Scientist: What are the target and the starting binder?

Colleague: The target is the SH2 domain of human Src-like-adapter: WLFEGLGRDKAEELLQLPDTKVGSFMIRESETKKGFYSLSVRHRQVKHYRIFRLPNNWYYISPRLTFQCLEDLVNHYSEVADGLCCVLTTPC

The starting design is a 77-residue minibinder: QLSEDEEMIRLVREFVKEDQPLVIERLRKRGISPSNRREVQRIQEEVFEERFRFFRKENDPEYVKRFRRYFFFPQPQ

Scientist: Where do they meet?

Colleague: The binder's first helix lies against the target's Phe52, Leu54, Trp58 and Tyr60. Its second and third helices meet the target loop around Pro63 and Arg64, and its tail reaches target His48 and Tyr49. All structures and binding outcomes here come from computation, with nothing measured.

Scientist: In the first round, what comes of tyrosine in place of the binder's Arg69?

Colleague: It is predicted to be harmless, with no gain. Neither side chain makes a lasting contact from this spot on the third helix. The starting sequence remains our working design, the one each mutation is made on and compared with.

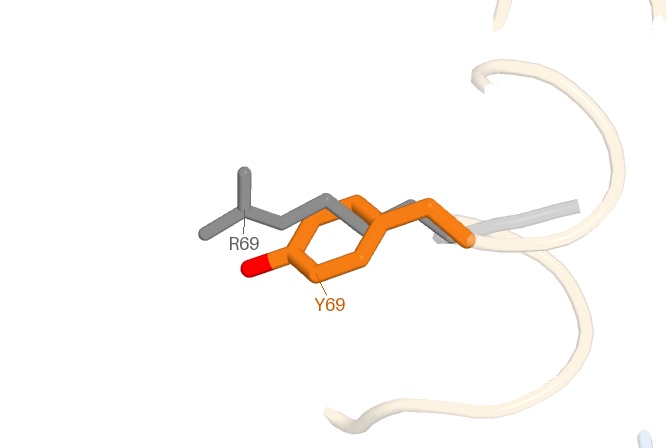
Tyrosine (orange) in place of binder Arg69 (gray), with no target residue, otherwise blue, near enough to draw. In every panel, a dashed line is a polar contact in that particular model; a bond that most other predictions lack is treated as absent in the text.

Scientist: And alanine in place of Pro74?

Colleague: Predicted affinity is far lower, so proline stays. This tail residue nestles among the target's Tyr49, Ile61, Ser62, Gly83 and Leu84, and with alanine the binder cannot be placed reliably. The ring probably both fills that hollow and stiffens the tail.

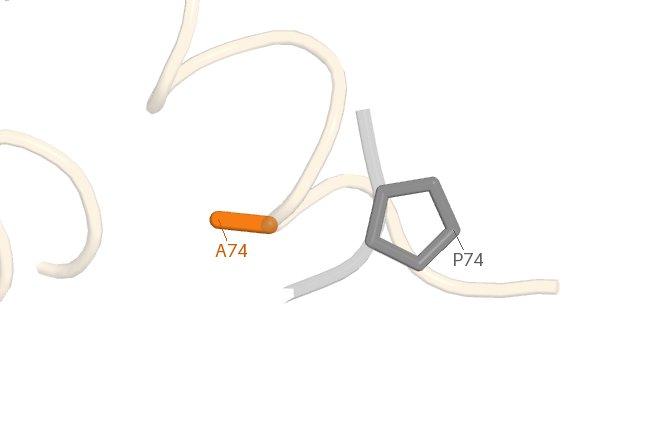
Alanine in place of binder Pro74, with the old binder laid onto the new pose and no target residue near enough to draw.

Scientist: What about histidine in place of Ser35?

Colleague: It ranks about the same and is not kept. The loop serine only grazes target Gln68, whereas histidine hydrogen-bonds to both Gln68 and Asp72. Such bonds may do little more than replace bonds to water.

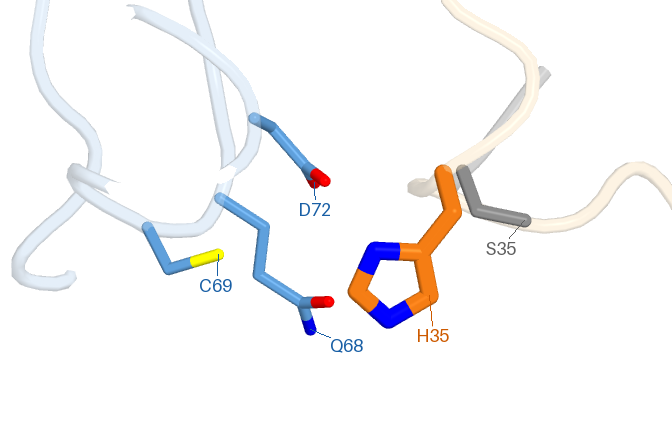
Histidine in place of binder Ser35, beside target Gln68, Cys69 and Asp72.

Scientist: How does leucine in place of Val16 fare?

Colleague: The modelled interaction is essentially unchanged, and valine stays. From the first helix, valine already touches the target's Leu54, Tyr60 and Pro63. Leucine also reaches Thr66, so the patch seems to accept extra bulk without rewarding it.

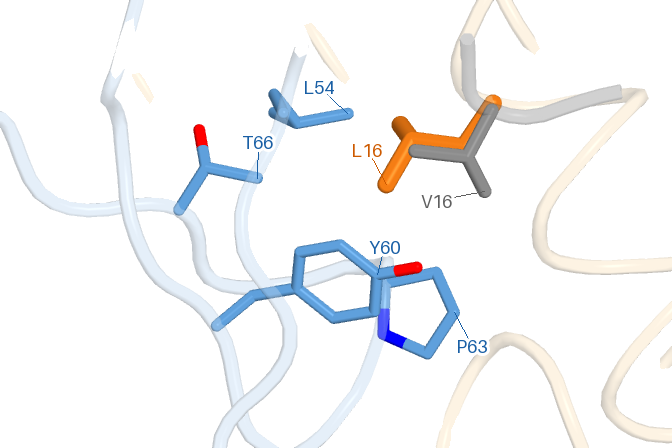
Leucine in place of binder Val16, among target Leu54, Tyr60, Pro63 and Thr66.

Scientist: And valine in place of Ile24?

Colleague: Predicted affinity holds level, so the working design stands. Both side chains rest against target Trp58, suggesting that a smaller hydrophobic group serves that ring about as well.

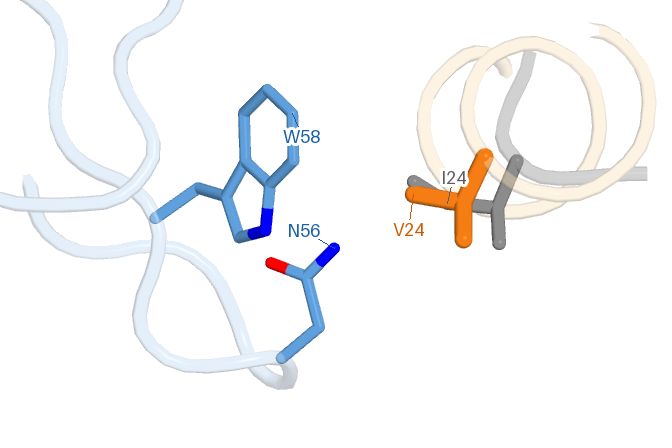
Valine in place of binder Ile24, near target Asn56 and Trp58.

Scientist: What if tryptophan in place of Pro34, leucine in place of Ser35 and tyrosine in place of Pro74 come together?

Colleague: That design is far less likely to bind, by the model, and is dropped. Binder Pro34 lies against target Trp58 and Gln68 beforehand, but the mutant has no dependable pose. Losing binder Pro74 could suffice, given the alanine result, though the three effects cannot be separated.

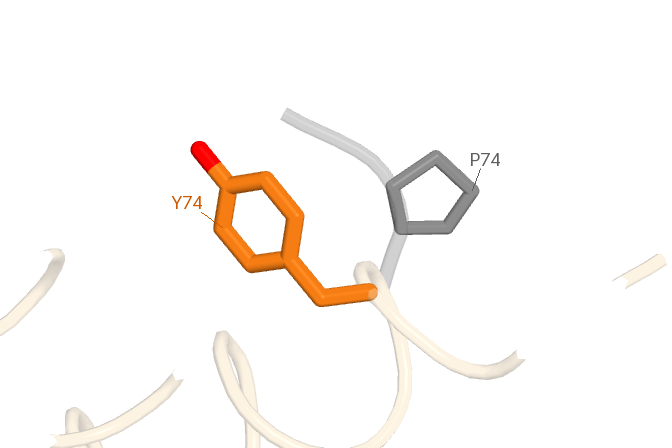
Tyrosine in place of binder Pro74, with the old binder overlaid on the new pose and no target residue within drawing range.

Scientist: What does tryptophan in place of Phe71 do?

Colleague: The modelled interaction gets stronger, and this becomes the working design. Both residues, on the third helix, lie against target Pro63 and Arg64 and form a backbone hydrogen bond with Arg64. The broader ring plausibly covers that loop better. Elsewhere, binder Val40 gains contact with target Trp58, while binder Glu45 loses its salt bridge to target Arg64.

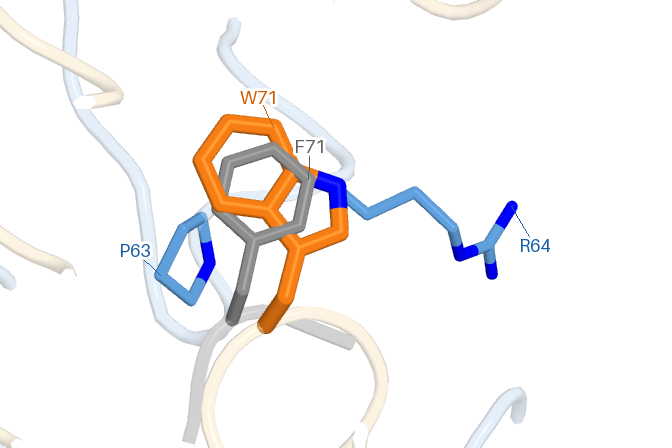
Tryptophan in place of binder Phe71, beside target Pro63 and Arg64.

Scientist: Next, threonine in place of Gln20, serine in place of Ile24, phenylalanine in place of Ser35 and leucine in place of Gln44?

Colleague: The set ranks far worse and is discarded. In the working design, Gln20 and Gln44 hydrogen-bond to target Thr66, and Ile24 touches target Trp58. Leucine's side chain cannot make such bonds and serine offers little hydrophobic surface, but with the new pose uncertain, no single cause emerges.

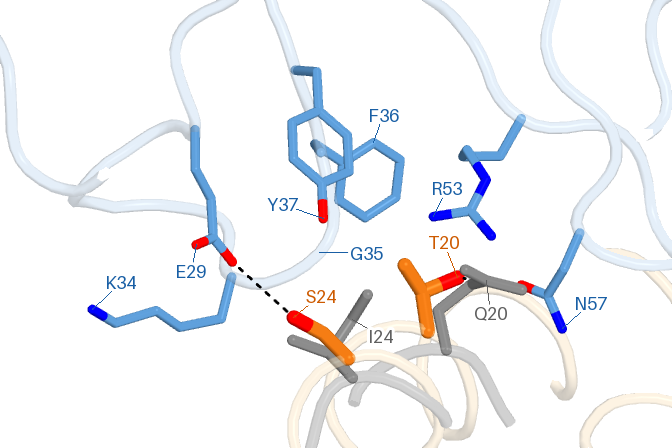
Threonine and serine in place of binder Gln20 and Ile24, with the old binder overlaid on the new pose, near target residues including Phe36, Tyr37 and Arg53.

Scientist: And glutamate in place of Lys17, asparagine in place of Gln20, lysine in place of Pro34 and phenylalanine in place of Trp71?

Colleague: Together they are predicted to be very harmful, and none is kept. The original residues touch the target's Pro55, Leu54, Trp58 and Pro63, respectively, and no trustworthy arrangement forms without them. Disturbing several patches at once may be too much.

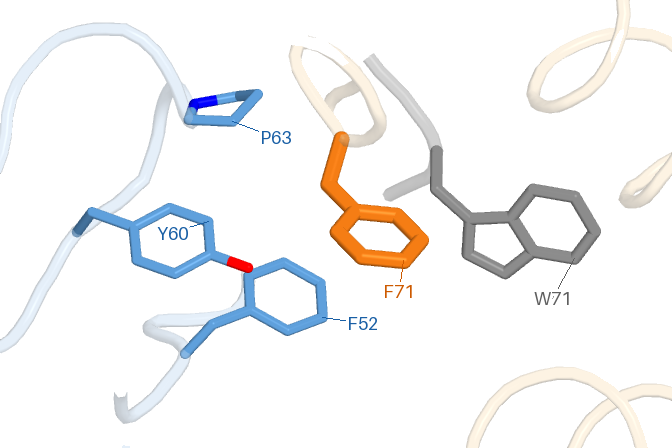
Phenylalanine in place of binder Trp71, with the old binder overlaid on the new pose, near target Phe52, Tyr60 and Pro63.

Scientist: How about methionine in place of Ile24, asparagine in place of Ser35 and asparagine in place of Gln44?

Colleague: Predicted affinity is higher, and all three carry forward. Met24 keeps the contact with target Trp58, and Asn35 still only skims the surface. On the second helix, Asn44 retains a hydrogen bond to target Thr66, but its backbone partner shifts from Thr66 to Arg64. Binder Glu6 also gains a salt bridge with target Arg50. The shorter amide may suit the target loop, though credit belongs to the set.

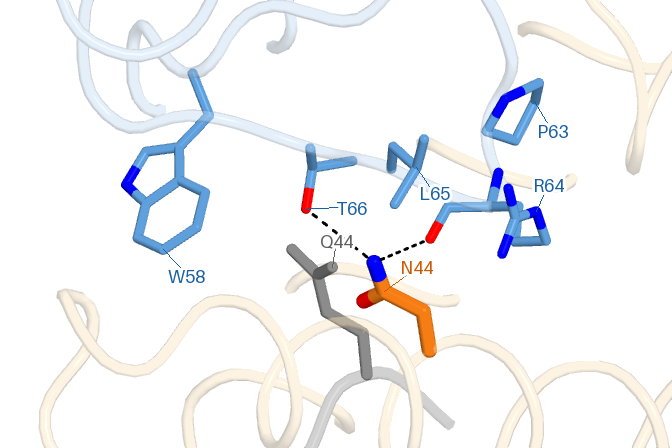
Asparagine in place of binder Gln44, near target Trp58 and Pro63 through Thr66.

Scientist: What happens with histidine in place of Gln20?

Colleague: The ranking hardly moves, so glutamine stays. Glutamine touches target Leu54 and Asn56; histidine keeps Leu54, adds Trp58 and hydrogen-bonds to Asn56. Losses elsewhere, including binder Lys17 against target Pro55, may offset that.

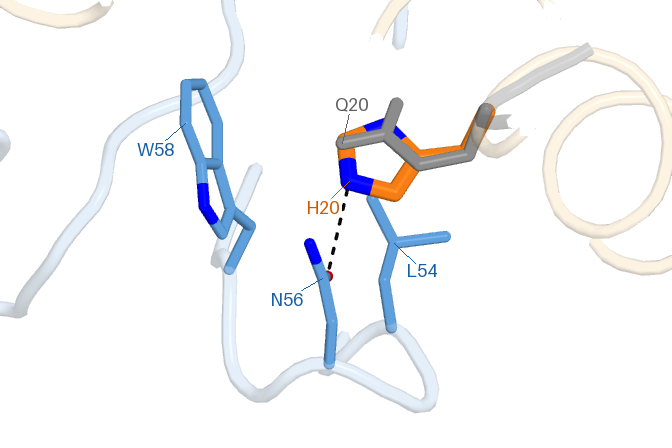
Histidine in place of binder Gln20, beside target Leu54, Asn56 and Trp58.

Scientist: And histidine in place of Gln20 along with glutamine in place of Glu7, glutamate in place of Arg13 and alanine in place of Val16?

Colleague: This is predicted to be slightly helpful, and all four join the working design. His20 makes the contacts just described, while position 7 has no steady partner. Ala16 gives up target Leu54 but keeps Tyr60 and Pro63. Glu13 touches target Phe52 as arginine does, without putting a positive charge near target Arg50. Less repulsion is a plausible contributor, but it is not isolated.

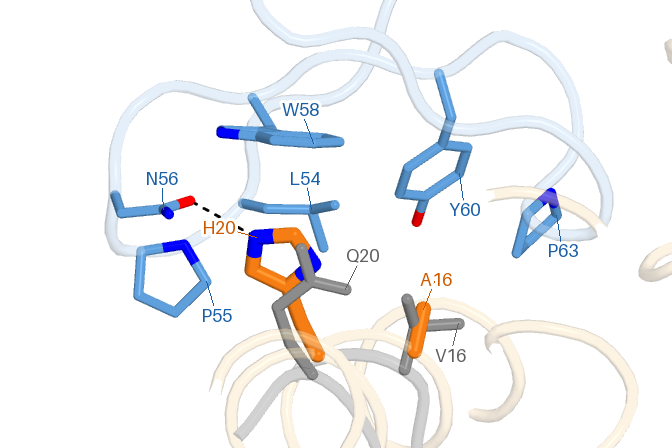
Histidine and alanine in place of binder Gln20 and Val16, near target residues including Leu54, Trp58 and Tyr60.

Scientist: What about serine in place of Asn35, glutamine in place of Asn44 and phenylalanine in place of Trp71?

Colleague: These reversions are predicted to be harmless, but are not adopted. Ser35 stays marginal, Phe71 keeps tryptophan's partners, and Gln44 leans on target Arg64 without asparagine's bonds to the target backbone. The contacts don't explain why undoing parts of earlier gains costs nothing evident here.

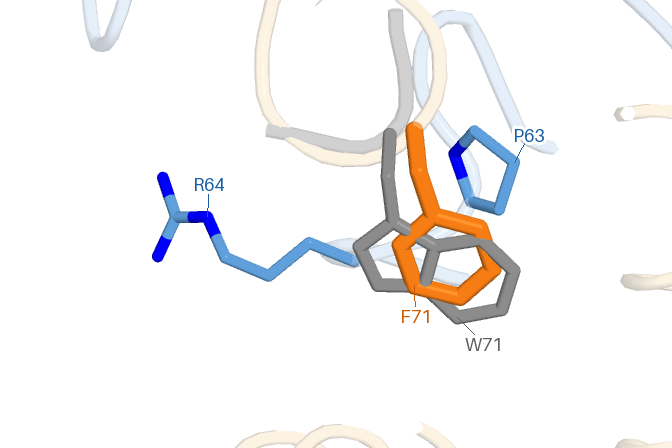
Phenylalanine in place of binder Trp71, beside target Pro63 and Arg64.

Scientist: And tryptophan in place of Lys17?

Colleague: The design is about as likely to bind, by the model, and lysine stays. Lysine only brushes the target's Arg53, Leu54 and Pro55, while tryptophan settles against them. Binder His20 loses its hydrogen bond to target Asn56, however, so this may be an even trade.

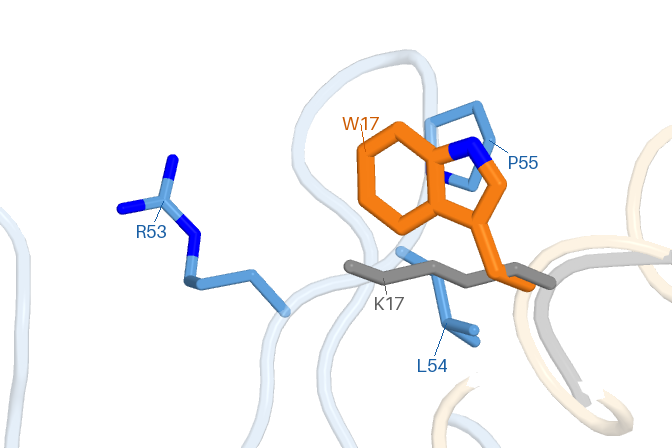
Tryptophan in place of binder Lys17, beside target Arg53, Leu54 and Pro55.

Scientist: How does a round go with isoleucine in place of Glu18, asparagine in place of His20 and threonine in place of Phe73?

Colleague: Predicted affinity is much the same, leaving the working design unchanged. Position 18 has no steady contact either way, and position 73 stays peripheral. Asn20 keeps target Leu54 and the bond to Asn56, while exchanging Trp58 for Pro55.

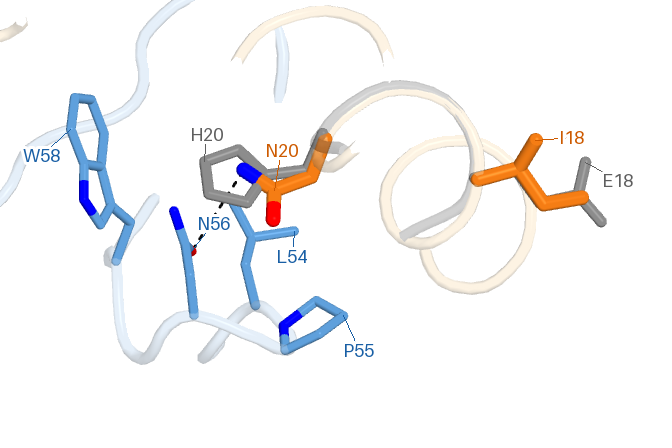
Asparagine and isoleucine in place of binder His20 and Glu18, with target Leu54, Pro55, Asn56 and Trp58.

Scientist: Then tryptophan in place of Val12, tyrosine in place of Asn35, methionine in place of Trp71 and glutamine in place of Pro74?

Colleague: The modelled interaction gets far weaker, and the set is dropped. Binder Val12 and Trp71 both normally touch target Pro63, but the mutant cannot be positioned with confidence. Crowding there is possible, and removing binder Pro74 is again a likely cause.

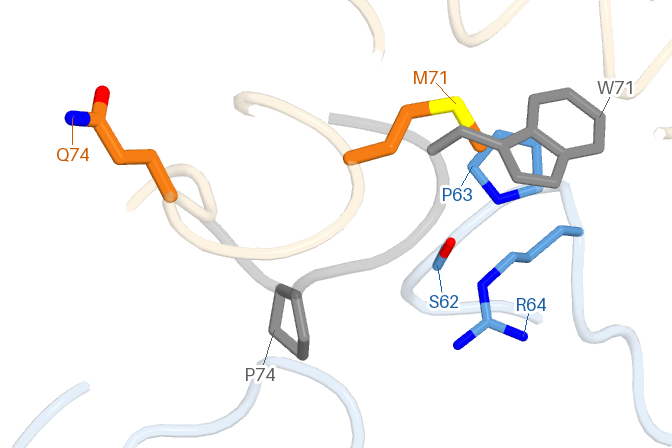
Glutamine and methionine in place of binder Pro74 and Trp71, with the old binder overlaid on the new pose, near target Ser62, Pro63 and Arg64.

Scientist: What about just isoleucine in place of Trp71?

Colleague: It ranks worse, so tryptophan stays. Isoleucine keeps target Pro63 and the backbone bond to Arg64, but no longer lies against that arginine. Phenylalanine and tryptophan both do, suggesting that a flat aromatic face suits it better than a branched chain.

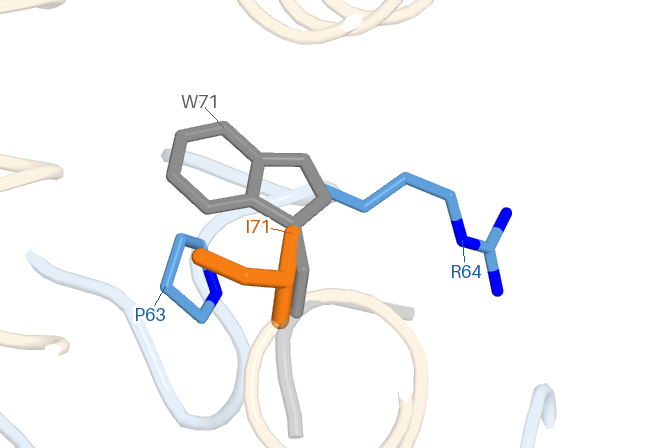
Isoleucine in place of binder Trp71, beside target Pro63 and Arg64.

Scientist: And arginine in place of Glu13, glutamine in place of His20, tyrosine in place of Arg69 and phenylalanine in place of Trp71?

Colleague: Predicted affinity is lower, and none carries forward. Arg13 and Phe71 keep their predecessors' partners, and Tyr69 has none. Gln20 still bonds to target Asn56 but loses Trp58, as does binder Val40. Uncovering that ring may matter, though no one mutation can be blamed.

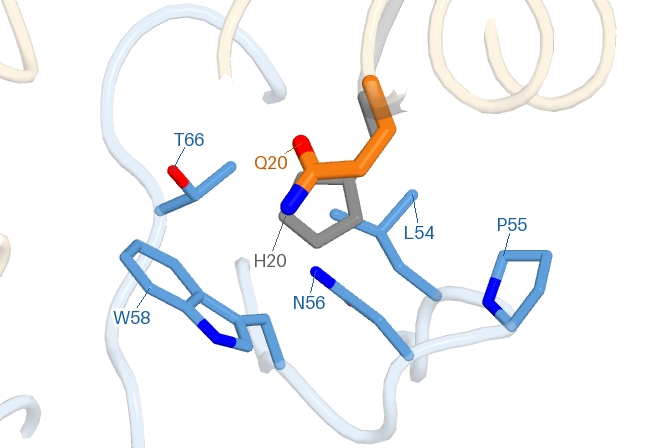
Glutamine in place of binder His20, near target residues including Leu54, Asn56 and Trp58.

Scientist: What does asparagine in place of His20 do alone?

Colleague: It is predicted to be harmful, and histidine stays. Asparagine preserves target Leu54 and the bond to Asn56, but both it and binder Val40 are out of contact with target Trp58. That may be the cost, although the same mutation is tolerated alongside Ile18 and Thr73, so context appears to matter.

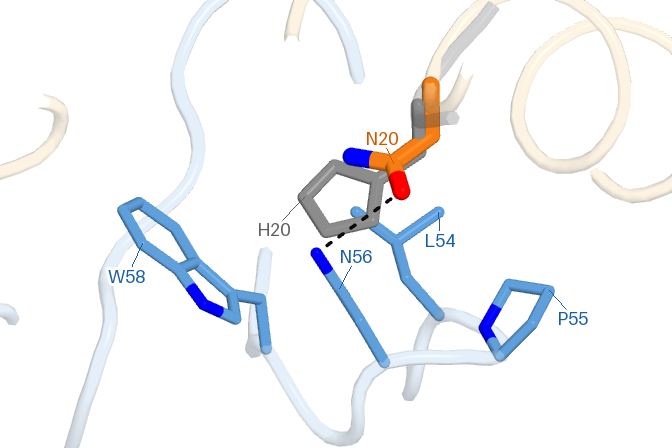
Asparagine in place of binder His20, near target Leu54, Pro55, Asn56 and Trp58.

Scientist: Which design comes out best overall?

Colleague: The working design with Gln7, Glu13, Ala16, His20, Met24, Asn35, Asn44 and Trp71. It ranks far better than the start, with a confidently predicted interface: QLSEDEQMIRLVEEFAKEDHPLVMERLRKRGISPNNRREVQRINEEVFEERFRFFRKENDPEYVKRFRRYWFFPQPQ

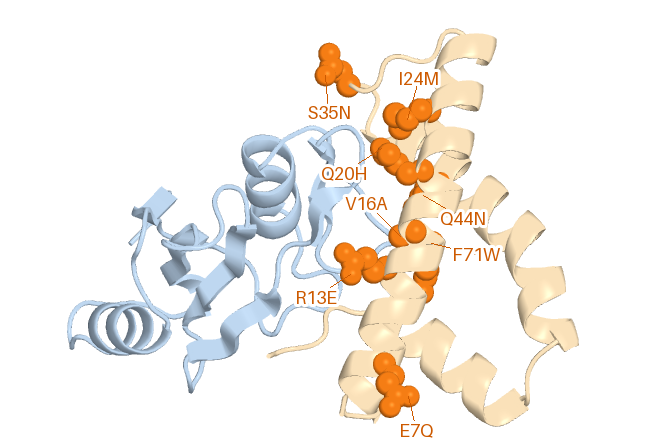
The whole final complex, with the target pale blue, the binder pale orange and side chains that differ from the start as orange spheres.

Scientist: So what does this target want from a binder?

Colleague: The predictions most clearly favor proline at binder position 74, seated by target Tyr49 and Leu84. They favor an aromatic residue at 71 against target Pro63 and Arg64, with tryptophan ahead of phenylalanine in the direct comparison. Around target Leu54, Asn56 and Trp58, they favor a hydrophobic residue at binder position 24 and one at 20 that both packs and hydrogen-bonds, though histidine's edge depends on context. Alanine, valine or leucine can serve at 16. Asparagine at 44 and glutamate at 13 have support only in combinations.

Avoid replacing binder Pro74, putting isoleucine at 71, or stripping packing and hydrogen bonds from positions 20, 24 and 44 together. Extra contacts from positions 16, 17 or 35 alone bring no predicted gain.